The target is a VapC45 PIN like domain-containing protein.

Target sequence: MKFFLDENMNYGCLAPLREIYREHEFRHIHDEGMSGEQDIPLFARLREQKYDALLTKDRNQLTDEAERRALFDSGLHWVGHVSKGFQGLKGITMETATVTAGLIYVLEDWRAEPYSYQLKGIPSEIGQRVKVRAVALDGWRRPRRGGLGIA

Starting minibinder sequence: GREEAIREAAEAFLEAARYYLEHGGEDDEVSSQIESMMAIVGMYLRSGLTPAELRRFVDGFIRLLRRIAEEKGVDLSPVIEAAERLDEALRALE

The predicted pose of the binder on its target:
Amino acid sequence: MKFFLDENMNYGCLAPLREIYREHEFRHIHDEGMSGEQDIPLFARLREQKYDALLTKDRNQLTDEAERRALFDSGLHWVGHVSKGFQGLKGITMETATVTAGLIYVLEDWRAEPYSYQLKGIPSEIGQRVKVRAVALDGWRRPRRGGLGIA
Amino acid sequence: GREEAIREAAEAFLEAARYYLEHGGEDDEVSSQIESMMAIVGMYLRSGLTPAELRRFVDGFIRLLRRIAEEKGVDLSPVIEAAERLDEALRALE
Repeated sequence: MKFFLDENMNYGCLAPLREIYREHEFRHIHDEGMSGEQDIPLFARLREQKYDALLTKDRNQLTDEAERRALFDSGLHWVGHVSKGFQGLKGITMETATVTAGLIYVLEDWRAEPYSYQLKGIPSEIGQRVKVRAVALDGWRRPRRGGLGIA
Repeated sequence: GREEAIREAAEAFLEAARYYLEHGGEDDEVSSQIESMMAIVGMYLRSGLTPAELRRFVDGFIRLLRRIAEEKGVDLSPVIEAAERLDEALRALE
């Protein structure tokens, strides 16, 4: 699969992700020359370049109806993480560890339709590392049986 | 048992990594990657990862640390050797 790291993602996440998930592709917005692009045009470009998911810290892409629709229409899964309580180098470290450790569960749960995956920070409880939600255009969500499993 | 050997190797890695960060870790990128690996190893010690998951991460981080050490001209041998001993302990589980 092909992952796009948004402008708010630490660039230092690329190297560990690429070494650990060698069967997948990771690109950062700064290397792709797309810095400063608005979300809706960006999502359309990501579809054209056949990206499967967006890695980001910006929840507004899910709460804004137009952006959420553009995300769904582009076939992009949304993978976000919470970086509460840490700043500077510590925040960079916790972000890298959270994304690196959490992504395996996103890949194990991967669906054909776009889903939002919210990665929980370390030290989250073992059974609550990722929240899974359907990216619904009309706000309707069908309950899924079972949560995100670690297995 | 084997899990005790893995935990001992994990703790030895954390000690080698802390020593490096305290005495040699001036490059922010190198320090950040070592600290990220420490966080993941710490999650295993708190029962947050399976040995198979830990092995995958350790394997990837060893390759990363070797690459960065060469690119930056820094000696990460004590940290990499500790990580390799942890990888060896993990491989004993298959």

All structures and binding effects described here are computed predictions, not measurements.

## Candidate 1: A39L

A39L, in the binder's second helix, is predicted to strengthen binding greatly. Alanine only grazes target A97, whereas leucine packs against target T93, M94 and A97. The larger nonpolar side chain probably fills empty space along this target helix. The mutation is carried forward.

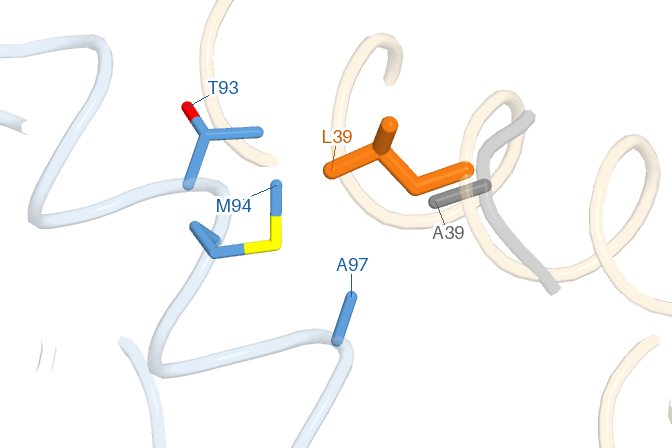
A39L beside target T93, M94 and A97, with the old side chain gray, the new one orange and target residues blue. Only one of the repeated predictions is pictured each time, with dashes for its possible hydrogen bonds; the text counts only contacts that most of the models share.

## Candidate 2: Q33E/G48P

Q33E/G48P is predicted to bind far worse than the best design so far and is dropped. In helix 2, E33 still touches target P16 but loses glutamine's hydrogen bond to the target G12 backbone. In the binder's loop, P48 loses glycine's backbone hydrogen bond to target R129. Rigid proline may distort that loop, though the two effects cannot be separated.

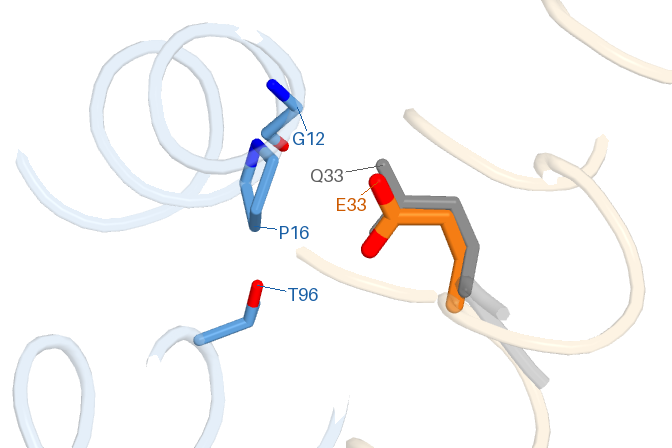
Q33E with target G12, P16 and T96.

## Candidate 3: R67H

R67H, in helix 3, is predicted to be very damaging. Binder R67 forms a salt bridge with target E19, and with histidine there is no reliable model of the complex. Shorter and mostly uncharged, histidine probably cannot maintain that pairing. R67 stays.

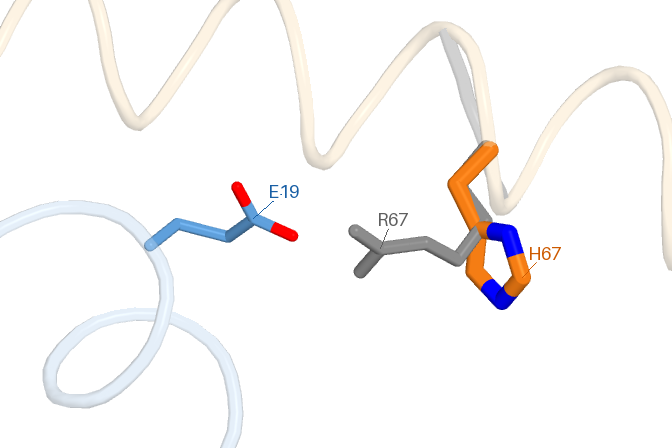
R67H laid onto the earlier design's pose, near target E19.

## Candidate 4: R56P/R67H

R56P/R67H is far inferior by the score and is discarded. Binder R56 packs against target I20 and Y21, hydrogen-bonds to the I20 backbone and pairs with target E23. The variant cannot be placed confidently. Proline may disrupt helix 3, but R67H alone already produces a large loss.

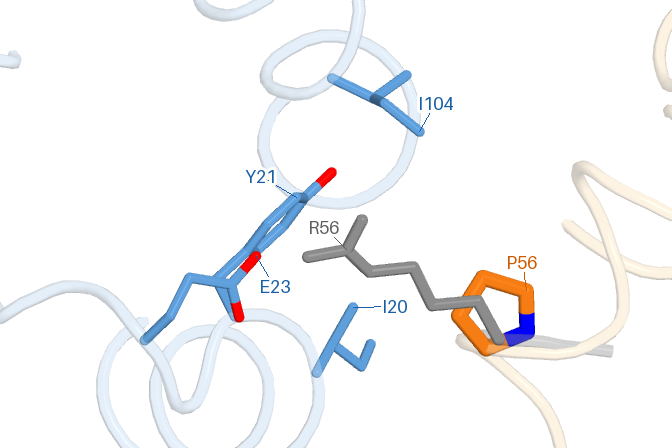
R56P overlaid on the earlier pose, with target I20, Y21, E23 and I104.

## Candidate 5: Q33F/E53D

Q33F/E53D is predicted to be tolerated, with essentially no change, and is not adopted. Binder F33 keeps the contact with target P16 but not the hydrogen bond to G12. In helix 3, D53 loses glutamate's hydrogen bond to target Y105 and salt bridge to R129, and sits near the like-charged target E108. Packing is both gained and lost elsewhere, so the contacts do not clearly explain the even result.

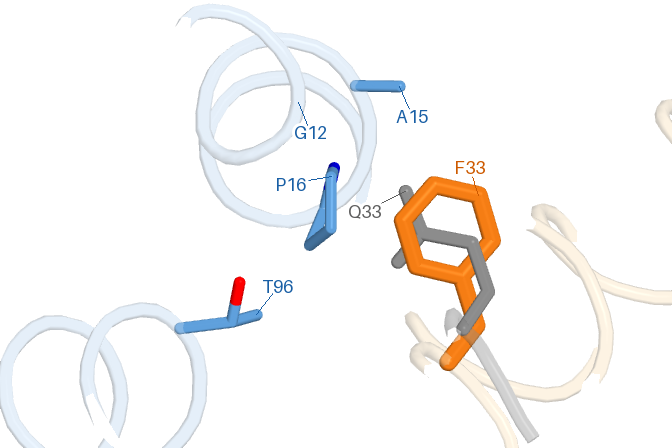
Q33F with target G12, A15, P16 and T96.

## Candidate 6: E15R/R56F

E15R/R56F is predicted to boost binding, and both mutations are kept. Binder position 15, in helix 1, has no steady target contact with either residue. F56 gives up arginine's hydrogen bond and salt bridge, retains packing against target I20 and Y21, and reaches target I104. An aromatic ring plausibly suits this hydrophobic patch, making R56F the likelier contributor, although it is not tested alone.

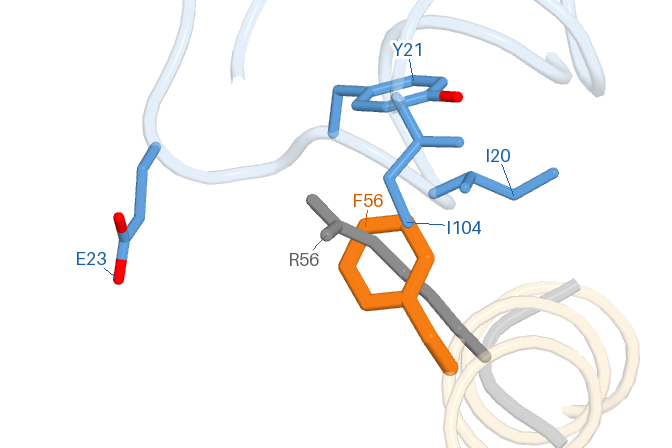
R56F among target I20, Y21, E23 and I104.

## Candidate 7: E35Y/F57T

With E35Y/F57T, the design is predicted to bind much worse, so neither is retained. Binder E35 rests against target T93, while F57 in helix 3 contacts target I20, T100, A101 and I104. No dependable pose emerges for the variant. Small, polar threonine probably leaves that largely nonpolar surface poorly covered, though the tyrosine may also contribute.

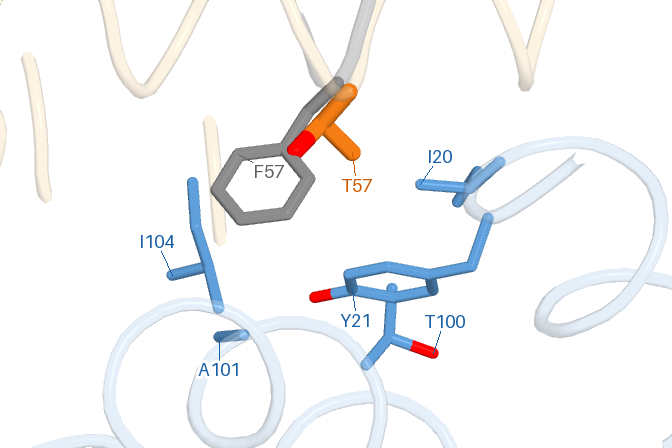
F57T placed on the earlier pose, with target I20, Y21, T100, A101 and I104.

## Candidate 8: I40Q/R63L

I40Q/R63L is predicted to diminish binding sharply and is set aside. Binder I40 packs against target A97, T100 and A101. Binder R63 holds target E19 through a salt bridge and a hydrogen bond to its backbone. The new binding geometry is uncertain, but either mutation could be a mismatch: one puts an amide on a mostly nonpolar patch, and the other removes an acid's partner.

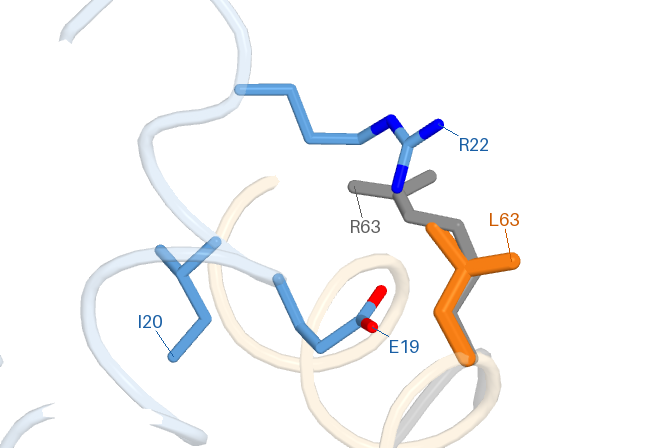
R63L superimposed on the earlier pose, beside target E19, I20 and R22.

## Candidate 9: G60H

By the score, G60H is far inferior to the best design so far. This helix 3 glycine just brushes target E19 and I20, and the histidine variant has no convincing placement. The helices likely approach too closely here to admit a bulky ring. G60 remains.

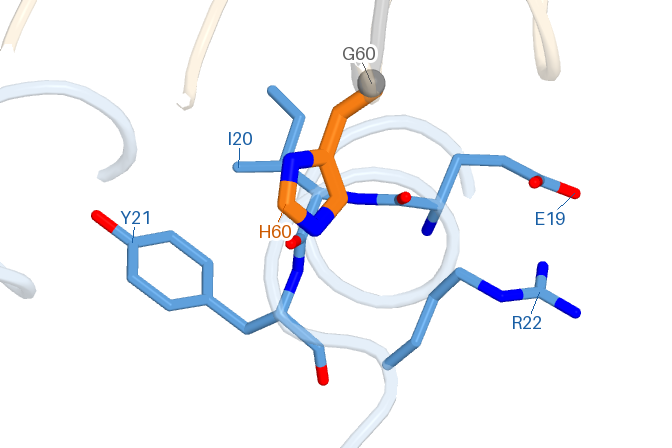
G60H laid onto the earlier pose, with target E19, I20, Y21 and R22.

## Candidate 10: S32Q/G48E

S32Q/G48E is predicted to weaken binding and is not kept. In helix 2, S32 touches target L89 and hydrogen-bonds to target T93, and glutamine trades both for packing against I92. Binder E48 only skims target Y105 and lacks the backbone bond to R129. Proline loses that bond too, which suggests that the loop favors glycine, though neither substitution is isolated.

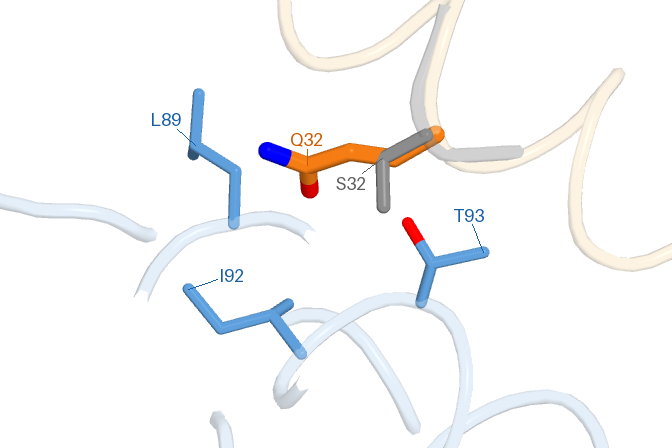
S32Q near target L89, I92 and T93, with the old binder laid onto the new pose.

## Candidate 11: S32N/E35K

The helix 2 pair S32N/E35K is predicted to bind worse and is also dropped. Binder N32 leaves target L89 for I92 and hydrogen-bonds to both the side chain and backbone of target T93. K35 packs against T93 as glutamate does, and some packing is gained elsewhere. These contacts do not account for the loss.

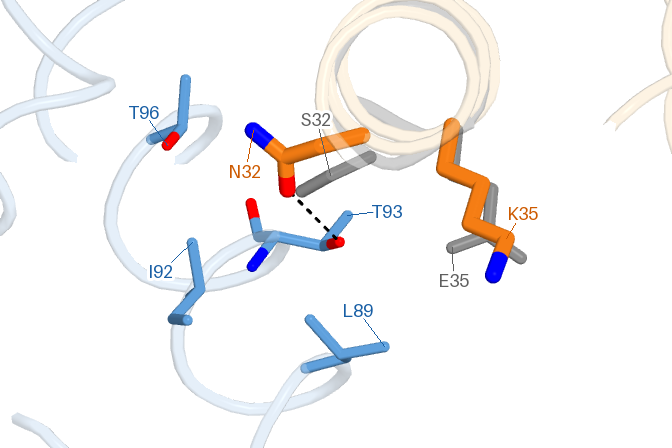
S32N/E35K with target L89, I92, T93 and T96.

## Candidate 12: S32L/F57L

S32L/F57L is predicted to be advantageous and becomes the best design so far. Binder L32 exchanges serine's hydrogen bond and its contact with target L89 for packing against target G12, I92 and T93. Binder L57 loses target T100 but keeps I20, A101 and I104. Leucine may offer a better nonpolar fit at 32 while preserving enough at 57, but the credit belongs to the pair.

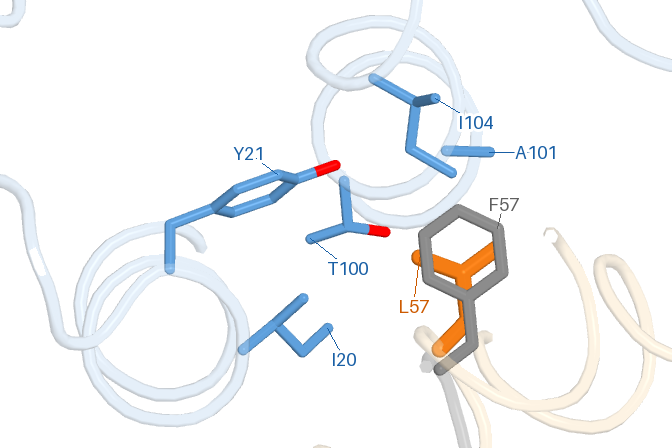
F57L among target I20, Y21, T100, A101 and I104.

## Candidate 13: L39Y/L64R

L39Y/L64R is predicted to be severely damaging, so both leucines stay. Binder L39 lies against target T93, M94 and A97, and L64 in helix 3 against target A15, P16 and E19. The variant yields no trustworthy complex. Tyrosine may be too large for the first site, and arginine too polar for the second.

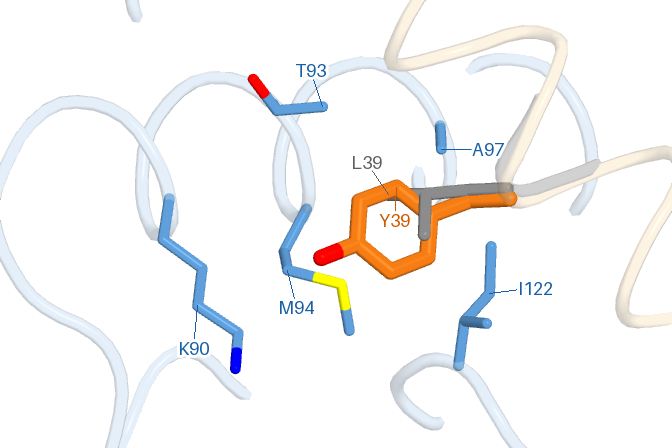
L39Y overlaid on the earlier pose, with target K90, T93, M94, A97 and I122.

## Candidate 14: F61Q/L64K

For F61Q/L64K, the prediction is much weaker binding, and the pair is rejected. Binder F61 covers target P16 and I20, next to the surface under L64. Where the variant would sit is unclear, but making both side chains polar presumably undermines the hydrophobic face of helix 3.

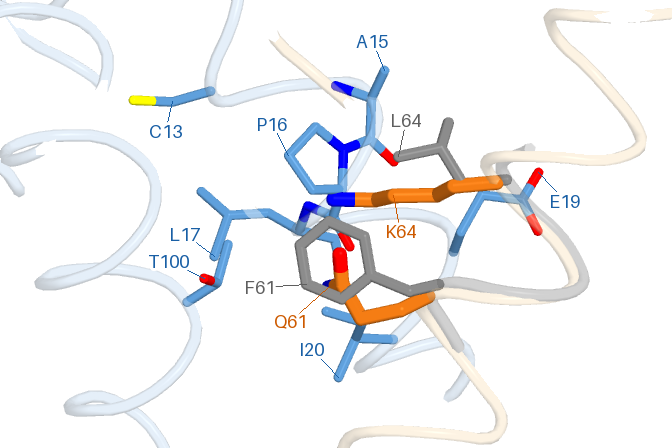
F61Q/L64K on the earlier pose, with target C13, A15, P16, L17, E19, I20 and T100.

## Candidate 15: L64K

L64K alone is far inferior by the score and is not carried forward. Again no reliable pose is found, so this mutation suffices for a large loss without F61Q. Although target E19 is nearby, the site appears to favor leucine's packing against target A15 and P16 over a positive charge.

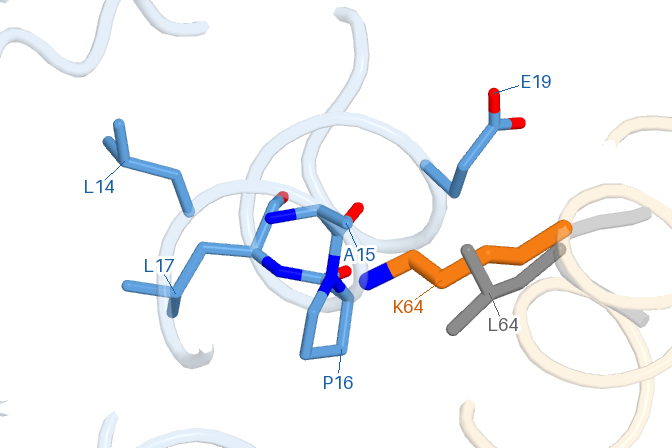
L64K on the earlier pose, beside target L14, A15, P16, L17 and E19.

## Candidate 16: F61Y

F61Y is predicted to be tolerated, leaving binding about the same. Tyrosine keeps the contacts with target P16 and I20 and adds T100, which binder I40 and L57 now touch as well. There seems to be room for the hydroxyl, but the added contacts bring no clear benefit, and F61 stays.

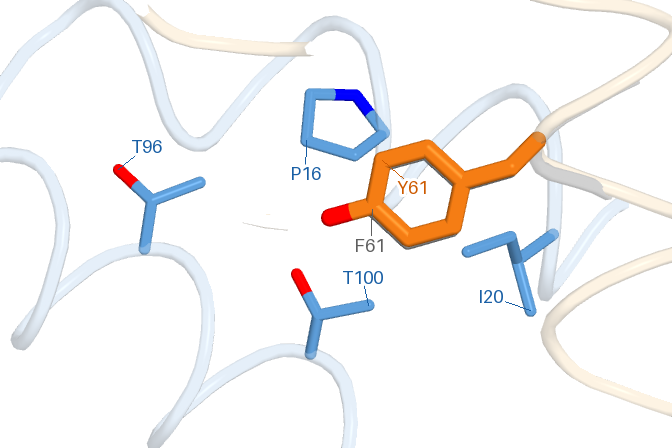
F61Y with target P16, I20, T96 and T100.

## The final design and what the target favors

The best design overall is candidate 12, which carries E15R/S32L/A39L/R56F/F57L and is predicted to bind far better than the start, with a confidently modelled interface.

Final sequence: GREEAIREAAEAFLRAARYYLEHGGEDDEVSLQIESMMLIVGMYLRSGLTPAELRFLVDGFIRLLRRIAEEKGVDLSPVIEAAERLDEALRALE

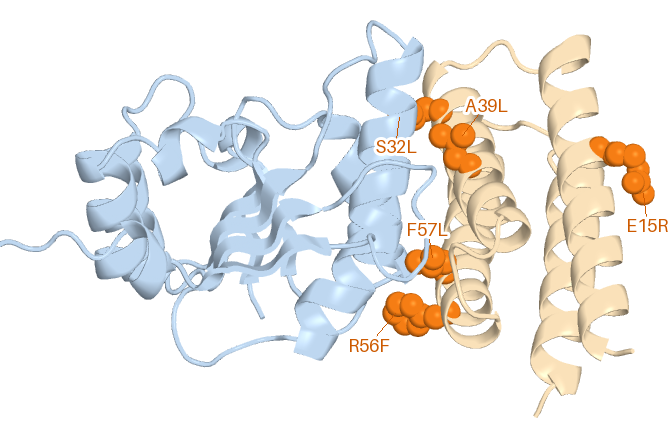
The final complex, with the target pale blue, the binder pale orange and side chains that differ from the start as orange spheres.

The predictions favor a hydrophobic face spanning binder helices 2 and 3. On helix 2, aliphatic L32, L39 and I40 cover the target helix around I92, T93, M94 and A97, with leucine at 39 the only gain traced to a single mutation. On helix 3, F56 and L57 meet the patch around target I20 and I104, either phenylalanine or tyrosine at 61 covers target P16 and I20, and L64 rests on target A15 and P16.

Around that face, the favored design keeps binder R63 and R67 paired with target E19, and glycine at binder positions 48 and 60. Positions 33 and 53 appear more forgiving. The predictions argue most directly against histidine at 60 or 67 and lysine at 64. With less certainty, since the evidence comes from paired mutations, they also disfavor polar residues at 40 and 57, amides at 32, tyrosine at 39, and replacing E35 or G48.